# Mutating a nanobody against a Glycomyces cAMP-binding domain

The starting design was a 121-residue nanobody directed at a Glycomyces protein with a cAMP-binding domain of the kind found in CRP and protein kinase A regulatory subunits.

Target: MDRYTSAENLLTDEERESLLPLSHPVTYPGGSVLVREGDSSTFVLYLRSGHIKAETSNPRAIVYIYSPGKIVGELAAITSARRTADLVALNGVEADLIPGDVWLDFLLKNRRATLAMFEHLANRIVSKDLSRPESVTSTEHKIAKGLLRLVAAGMGKPVEDGLRISGVTQRDIGSLSGLSRESAAVVLRMLRESNTVSTGRGHLTIHDLGAIEKLAQRNGPAPLAR

Starting nanobody: QVQLVESGGGLVQAGGSLRLSCAASGYTSSISVMGWFRQAPGKEREGVAAMTSSTGTALYADSVKGRFTISRDKGKNTVYLQMDSLKPEDTATYYCAAYLSGGGELIGWHWGQGTQVTVSS

This is the structural model for those sequences.
Amino acid sequence: MDRYTSAENLLTDEERESLLPLSHPVTYPGGSVLVREGDSSTFVLYLRSGHIKAETSNPRAIVYIYSPGKIVGELAAITSARRTADLVALNGVEADLIPGDVWLDFLLKNRRATLAMFEHLANRIVSKDLSRPESVTSTEHKIAKGLLRLVAAGMGKPVEDGLRISGVTQRDIGSLSGLSRESAAVVLRMLRESNTVSTGRGHLTIHDLGAIEKLAQRNGPAPLAR
Amino acid sequence: QVQLVESGGGLVQAGGSLRLSCAASGYTSSISVMGWFRQAPGKEREGVAAMTSSTGTALYADSVKGRFTISRDKGKNTVYLQMDSLKPEDTATYYCAAYLSGGGELIGWHWGQGTQVTVSS
């Protein structure tokens, strides 16, 4: 049974409509910091459009990317703990802000949504892509997985020369891939030289998705081109 | 070579719906993305929607997001574009496209012949 078939949207249309009168529409331009790690706020956001990264600062790592249809910032609302990461808009974001107490009350009254939230959180913990030992896996493998995570989040757009991803920096790609900015830059340069990707102001275009998929499927050190 | 056969175009009133389909045949193993582009008269061809072959991830242009839905059959060689809430601005020739991957001079979009979608006000 594919538990992810309807998981692109955490809430049903009926559930979303029930929350809408209790929520406030908000908009953020790309680059906006919505909350900072350590803040005491507990609101959540229903993400209608755009993408939000959750990023820790020490070490710097993107721990999750939220796509439209997801609830953002849910841990603080549930645990009443401080925010565990920065939430930053990667592109233009439209969302509905739901006060934390409203969200918690909704979960307490809606068994389906509570189970969906639990499954979402459990799947983030079980993700095996981030658990592989770094010393065994080539930096090309890690970058390829990071790029595929951006595509899987729905950030790619079909363009004449491939799939274009906008709103991310080389540092973001490094953070998503578990690499320093310097290591990510080396791999991205190699991919540019092979015409597997190209970069421009504020975007990266994947020209050969199959090559990226092959790099991401390797389970050990890849032979390096000289 | 890959061959792409489109169907489903036509004339529809604003606010209406159409469903396009595209079947790929021939050398399909190198297809990494299938999707749809469109070209209105006097304009450049633009990407509309795409689906990755390996994961089935749907990708959309901003102008159609929320109105159009791309899907595929279990065999992964047929993609559909459900177009709802159509506007006169959606009037264009719609091309099925398959992106071939694997290096060398074969990398790139392979195009169908196109199907006309006309949305009248």

All structures and binding changes here were computed, and none was measured in the lab. Numbering is sequential along each chain, with no antibody scheme, so any residue above 121 is the target's.

The nanobody sat across two neighbouring target segments. On the G154–L163 stretch, its F37, A50 and W109 rested against P158, while R45 and D62 made salt bridges with E160 and K157. Around H207–E213, CDR3 hydrogen-bonded to H207, D208 and G210, CDR1 leaned on L209, and CDR2 reached E213.

## Trial 1: S32→L, S54→T, S101→Y

The binder's S32 lay against target L209, S54 hydrogen-bonded to E213, and S101 bonded to D208 and the G210 backbone. With these mutations, predicted engagement was severely impaired relative to the start.

No reliable pose emerged. Tyrosine may have been too large for the serine's place beside D208, but the three mutations could not be separated.

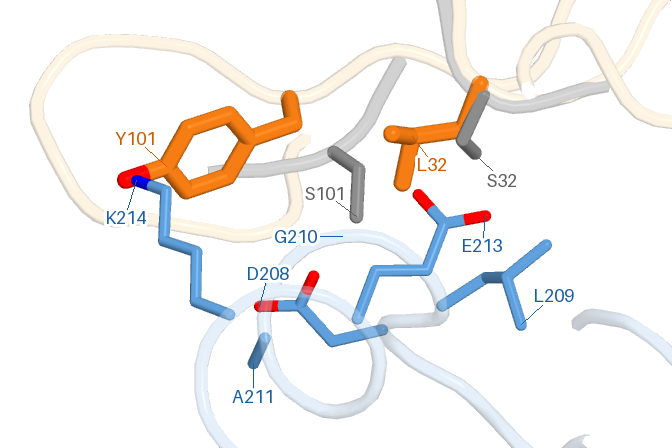
S101→Y and S32→L laid onto the earlier pose near target D208, L209 and G210, with old side chains gray, new ones orange and target residues blue. In every panel, a dashed line is a polar contact in that particular model; only those that persist from model to model count as bonds in the text.

## Trial 2: V33→A, S53→T, I107→P

V33 touched target L163, S53 had no steady partner, and I107 rested on D208. The modelled complex was about as stable as before, so the start remained the running best.

A33 gave up L163, T53 found no partner, and P107 still met D208. The hydrogen bond to E213 passed from S54 to S32, and Y99 traded D161 for the D208 backbone. These exchanges may have roughly cancelled.

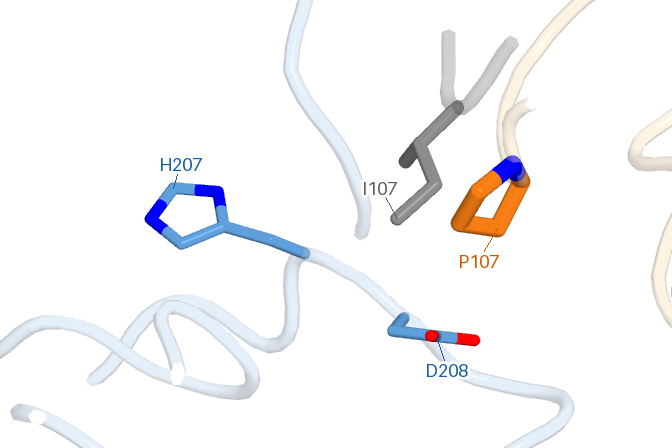
I107→P beside target H207 and D208.

## Trial 3: S32→E, Y99→H, I107→T

S32 contacted target L209 and I107 contacted D208. Y99 lay on D161, G162 and H207, bonding to the D161 and H207 backbones. In sum, this was a neutral change in predicted binding, and it was not kept.

The pose shifted. E32 bonded to the L209 and G210 backbones, perhaps offsetting its like charge near D208. H99 retained only the H207 bond, T107 grazed the target, and the D62–K157 salt bridge disappeared.

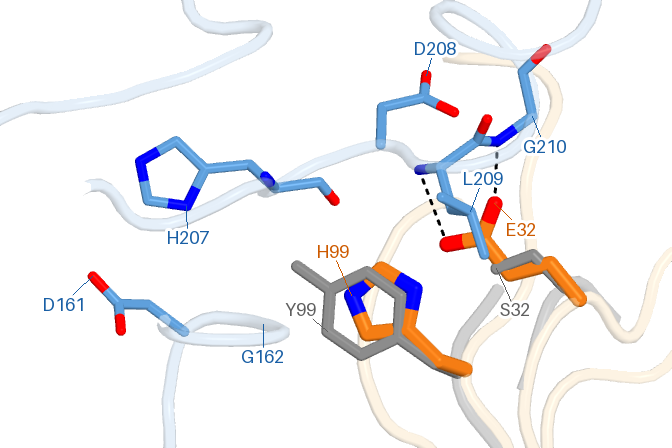
Y99→H and S32→E near target G162, H207, D208 and L209.

## Trial 4: T57→M, S101→Y, I107→Y

T57 sat against target A152, while S101 and I107 both met D208. A binder carrying these mutations was expected to engage far more poorly than the running best.

It could not be placed with confidence. S101→Y had now featured in two such results, suggesting that this site lacked room for a ring.

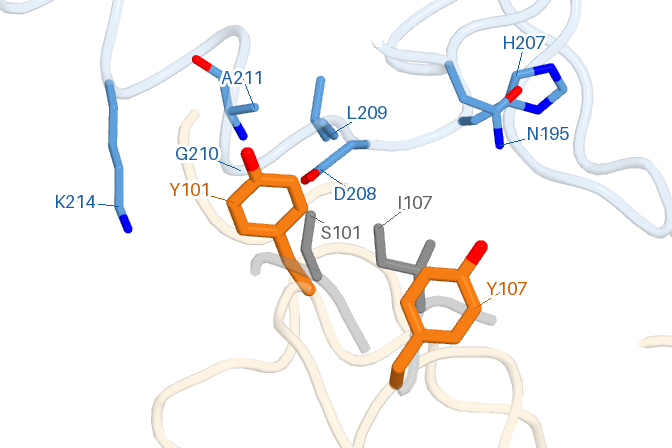
S101→Y and I107→Y laid onto the earlier pose around target H207, D208 and G210.

## Trial 5: L59→V, Y99→S, G103→A

L59 covered target G154, G156 and L163, Y99 spanned D161, G162 and H207, and the G103 backbone bonded to D208. Together the mutations destabilized the predicted complex and were dropped.

V59 no longer reached L163, S99 only brushed H207, and A103 had no steady contact. S101 also lost its G210 bond. Small gains elsewhere apparently could not replace the surface that the larger side chains had buried.

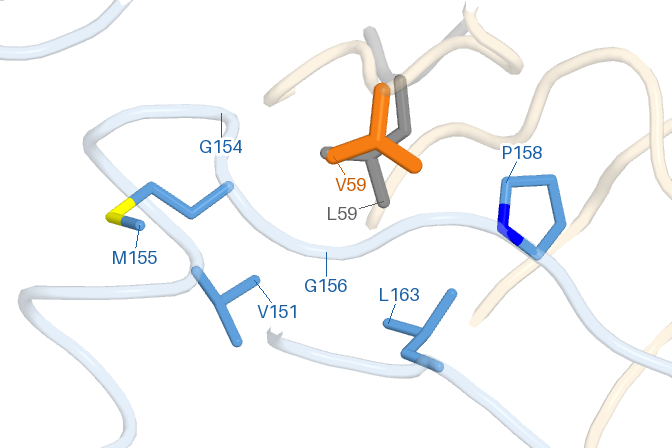
L59→V among target G154, G156 and L163.

## Trial 6: A50→W, T52→L, S54→K

A50 rested on target P158, T52 grazed V151 and L209, and S54 bonded to E213. The prediction amounted to a major setback.

No dependable pose was found, although lysine could in principle pair with E213. Alanine already reached P158, so tryptophan may have crowded it.

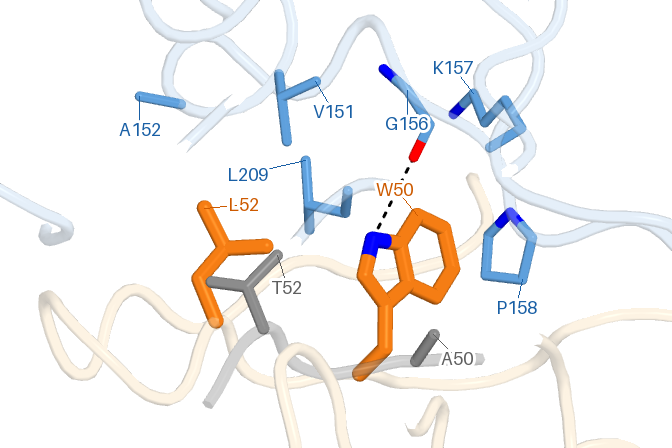
A50→W and T52→L near target V151, P158 and L209.

## Trial 7: S32→A, Y99→H, W109→Y

S32 touched target L209, and Y99 lay along D161, G162 and H207. W109 covered P158 and E160 and bonded to the V159 and E160 backbones. Predicted engagement fell sharply.

The pose was uncertain. H99 had been tolerated in trial 3, which cast more suspicion on the other mutations. Tyrosine probably could not reproduce tryptophan's combination of a broad ring and a well-placed hydrogen-bond donor.

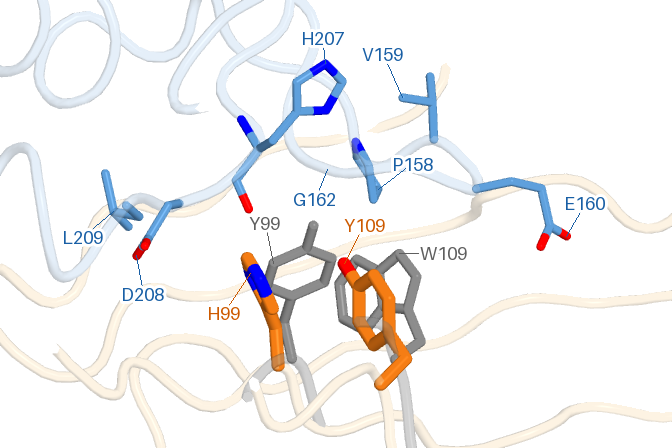
W109→Y and Y99→H laid onto the earlier pose beside target P158, V159, E160 and H207.

## Trial 8: S32→G, S54→N, G103→R

S32 leaned on target L209, S54 bonded to E213, and the G103 backbone bonded to D208. The computed outcome was a less stable complex than the running best.

N54 kept the E213 bond, but G32 hardly reached L209. R103 formed no lasting contact despite the acidic D208, and S101 lost its own D208 bond. Replacing glycine may have disturbed the turn that presented CDR3 to this aspartate.

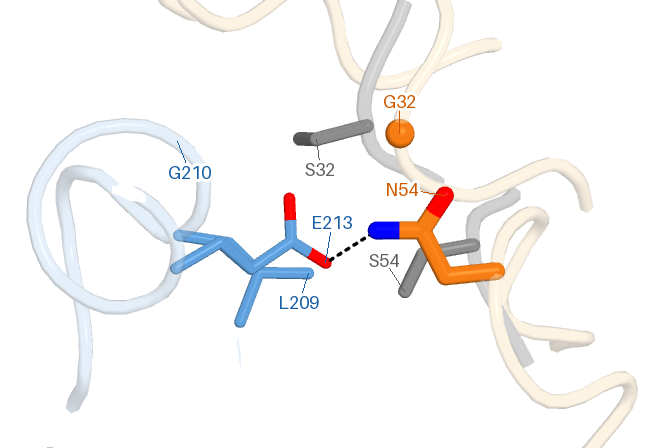
S54→N and S32→G near target L209, G210 and E213.

## Trial 9: V33→A, S54→R, A58→G

V33 contacted target L163, S54 bonded to E213, and A58 skimmed G154. Overall the change was predicted to be neutral, and the start stayed the running best.

R54 settled against L148 and made no salt bridge with E213. A33 lost L163, G58 still skimmed G154, and the D62–K157 pair was lost. New contacts, including T57 with the A152 backbone and L59 with V151, may have compensated.

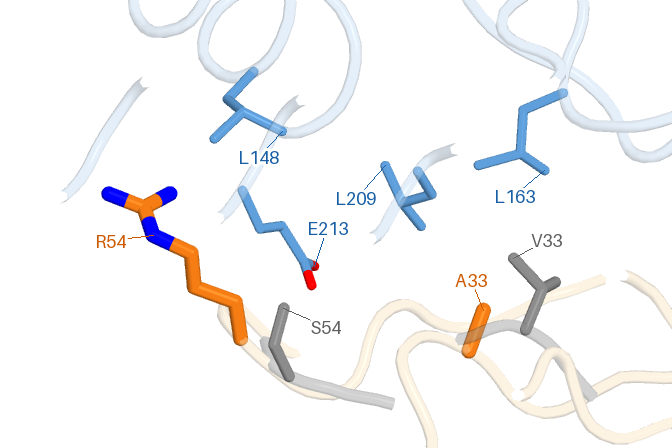
S54→R and V33→A with target L148, L163 and E213.

## Trial 10: T52→I, S101→T, I107→P

T52 lightly touched target V151 and L209, S101 bonded to D208 and G210, and I107 lay on D208. Engagement was expected to be badly impaired.

No trustworthy pose resulted. P107 had been tolerated in trial 2, making the other mutations likelier causes. Threonine preserved the hydroxyl at 101, but its extra methyl may not have fitted.

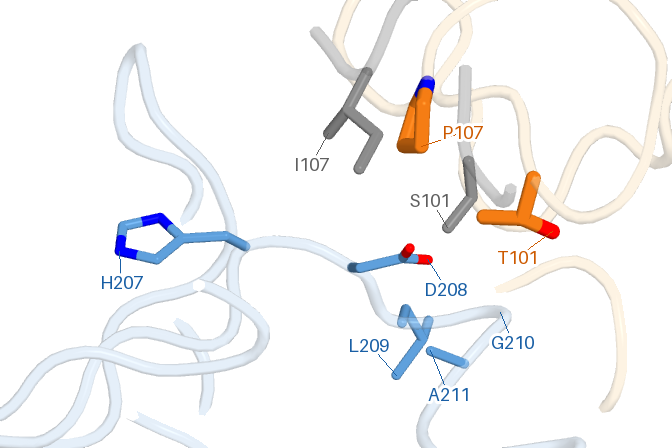
S101→T and I107→P beside target H207, D208 and G210.

## Trial 11: T52→S, S54→T, L59→R

T52 sat at the edge of target V151 and L209, S54 bonded to E213, and L59 covered G154, G156 and L163. This set strongly destabilized the modelled complex.

The binder had no well-defined placement. Arginine put a charge on a largely nonpolar patch near K157, a plausible cost, although S54→T had also appeared in trial 1.

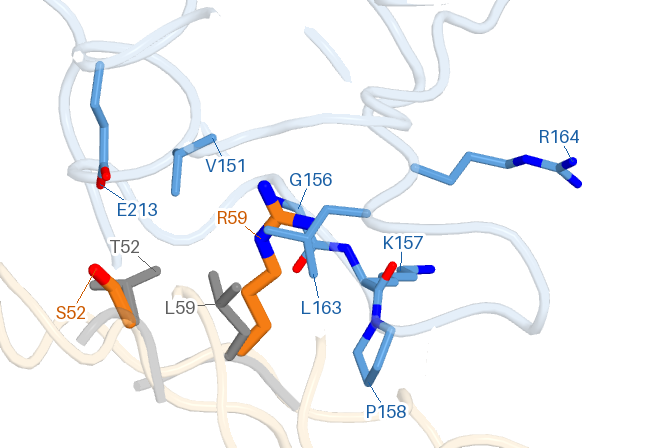
L59→R and T52→S laid onto the earlier pose near target V151, G156, K157 and L163.

## Trial 12: S32→I, T57→M, L59→N

S32 met target L209, T57 met A152, and L59 lay over G154, G156 and L163. The result was a large predicted setback.

Again the pose was unresolved. Asparagine was shorter and more polar than leucine, so it probably covered the L163 patch poorly. The long M57, shared with trial 4, was another suspect.

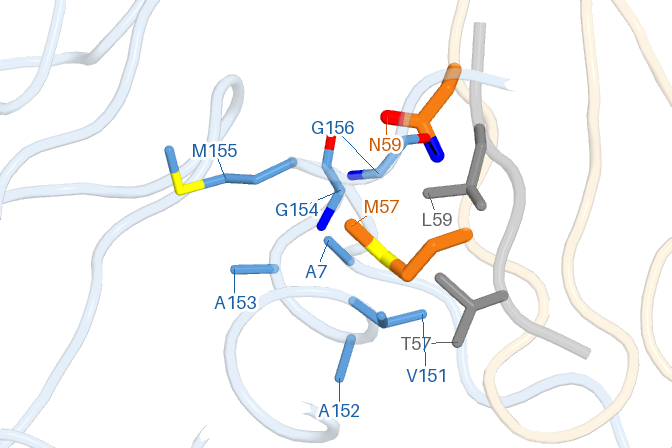
L59→N and T57→M near target A152, G154 and G156.

## Trial 13: S30→G, S32→T, T57→I

S30 had no steady target contact, S32 rested on L209, and T57 rested on A152. With these mutations, predicted engagement was enhanced. All three were carried forward as the new running best.

G30 stayed out of contact, while T32 and I57 kept their predecessors' partners. The D62–K157 salt bridge and G103–D208 bond were lost, so the contacts alone did not explain the gain. A little more nonpolar surface against L209 and A152 may have helped.

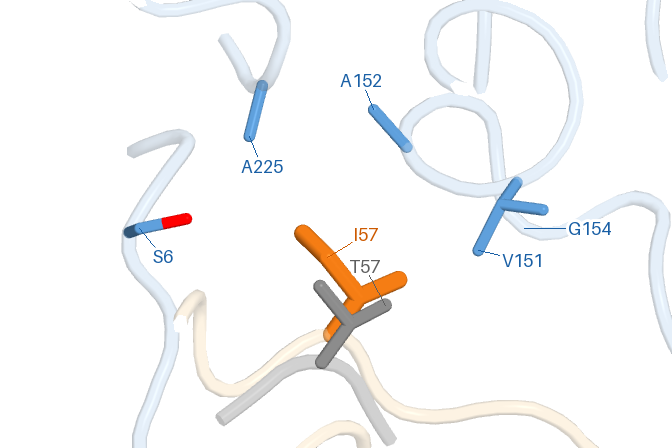
T57→I beside target V151, A152 and G154.

## Trial 14: V33→A, S53→T, Y99→F

V33 had contacted target L163, and S53 had no steady partner. Y99 had lain on D161, G162 and H207, with hydrogen bonds to the target backbone. The mutations stabilized the predicted complex further, and all three joined the running best.

Neither A33 nor T53 held a contact. F99 made no hydrogen bonds but nestled against G162, L163, H207 and L209. W109 gained G162, W111 took over its packing on E160, and T52 eased off L209.

V33→A and S53→T had brought no gain in trial 2, pointing to F99, though the background differed. Removing the hydroxyl probably let the ring settle toward the leucines, perhaps helped by the smaller A33.

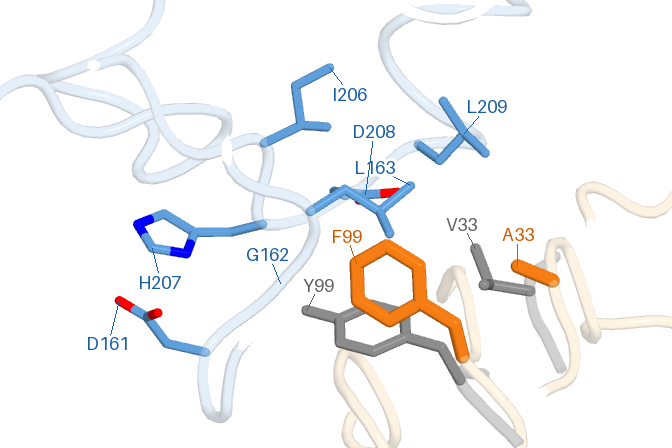
Y99→F and V33→A among target G162, L163, H207 and L209.

## Trial 15: T32→V, G56→D, A58→V

T32 lay against target L209, G56 grazed target Y4, and A58 grazed G154. Against the new running best, this was a severe predicted setback.

V32 still met L209, but D56 and V58 had no steady contacts. I57 and L59 picked up V151, while W109 lost its packing on P158 and G162. Larger residues in CDR2 may have nudged the binder enough to unseat the tryptophan, though losing the T32 hydroxyl could also have mattered.

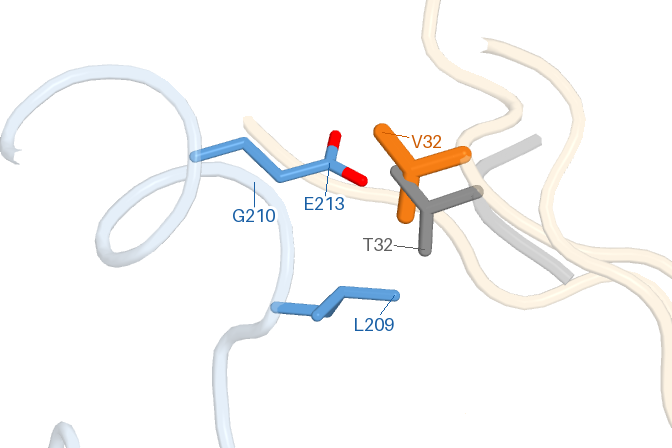
T32→V near target L209, G210 and E213.

## Trial 16: T32→H, A50→F, T52→Y

T32 touched target L209, A50 touched P158, and T52 just reached V151 and L209. Engagement was predicted to be greatly impaired, and the running best stood.

No credible pose emerged. As in trial 6, enlarging positions 50 and 52 together probably overfilled the interface.

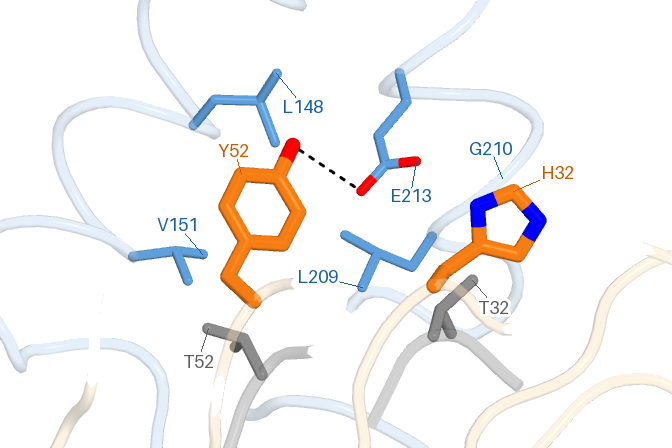
T32→H and T52→Y near target V151, L209 and E213.

## What this target wants from a binder

The overall best came from trial 14 and carried S30→G, S32→T, V33→A, S53→T, T57→I and Y99→F. It had a confidently modelled interface and was predicted to bind far better than the start.

Final nanobody: QVQLVESGGGLVQAGGSLRLSCAASGYTSGITAMGWFRQAPGKEREGVAAMTTSTGIALYADSVKGRFTISRDKGKNTVYLQMDSLKPEDTATYYCAAFLSGGGELIGWHWGQGTQVTVSS

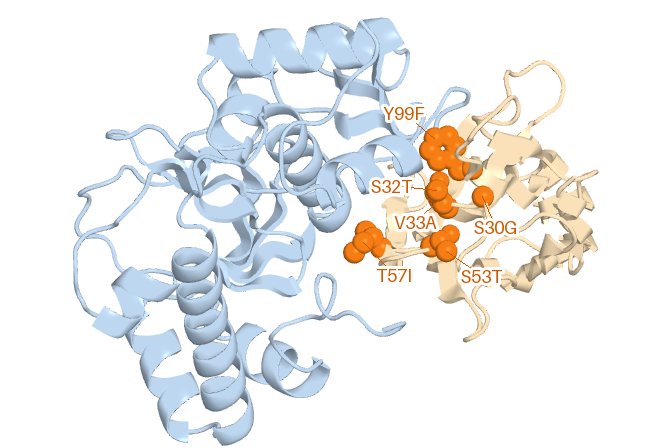
The whole final complex, with the target pale blue, the binder pale orange and side chains that differ from the start as orange spheres.

Because mutations came in threes, each preference is an inference. The predictions favored nonpolar coverage of the target's G154–L163 stretch: binder F37, a small A50 and W109 around P158, L59 over G154, G156 and L163, and W111 on E160. They favored phenylalanine at 99 between L163 and L209, and compact branched residues nearby, with T32 on L209 and I57 on A152.

The favored polar contacts were W109 to the target backbone, S101 to D208 and S54 to E213, although the last was dispensable in some variants. Position 107 tolerated proline or threonine, and the starting salt bridges were absent from the final interface.

The predictions argued against rings at 50 or 101, shorter or polar residues at 59, and methionine at 57. Every variant that replaced T52, S101, G103 or W109 also fared worse. Adding a positive charge near E213 or D208 brought no predicted gain, whereas both improvements came from modest changes in size and polarity.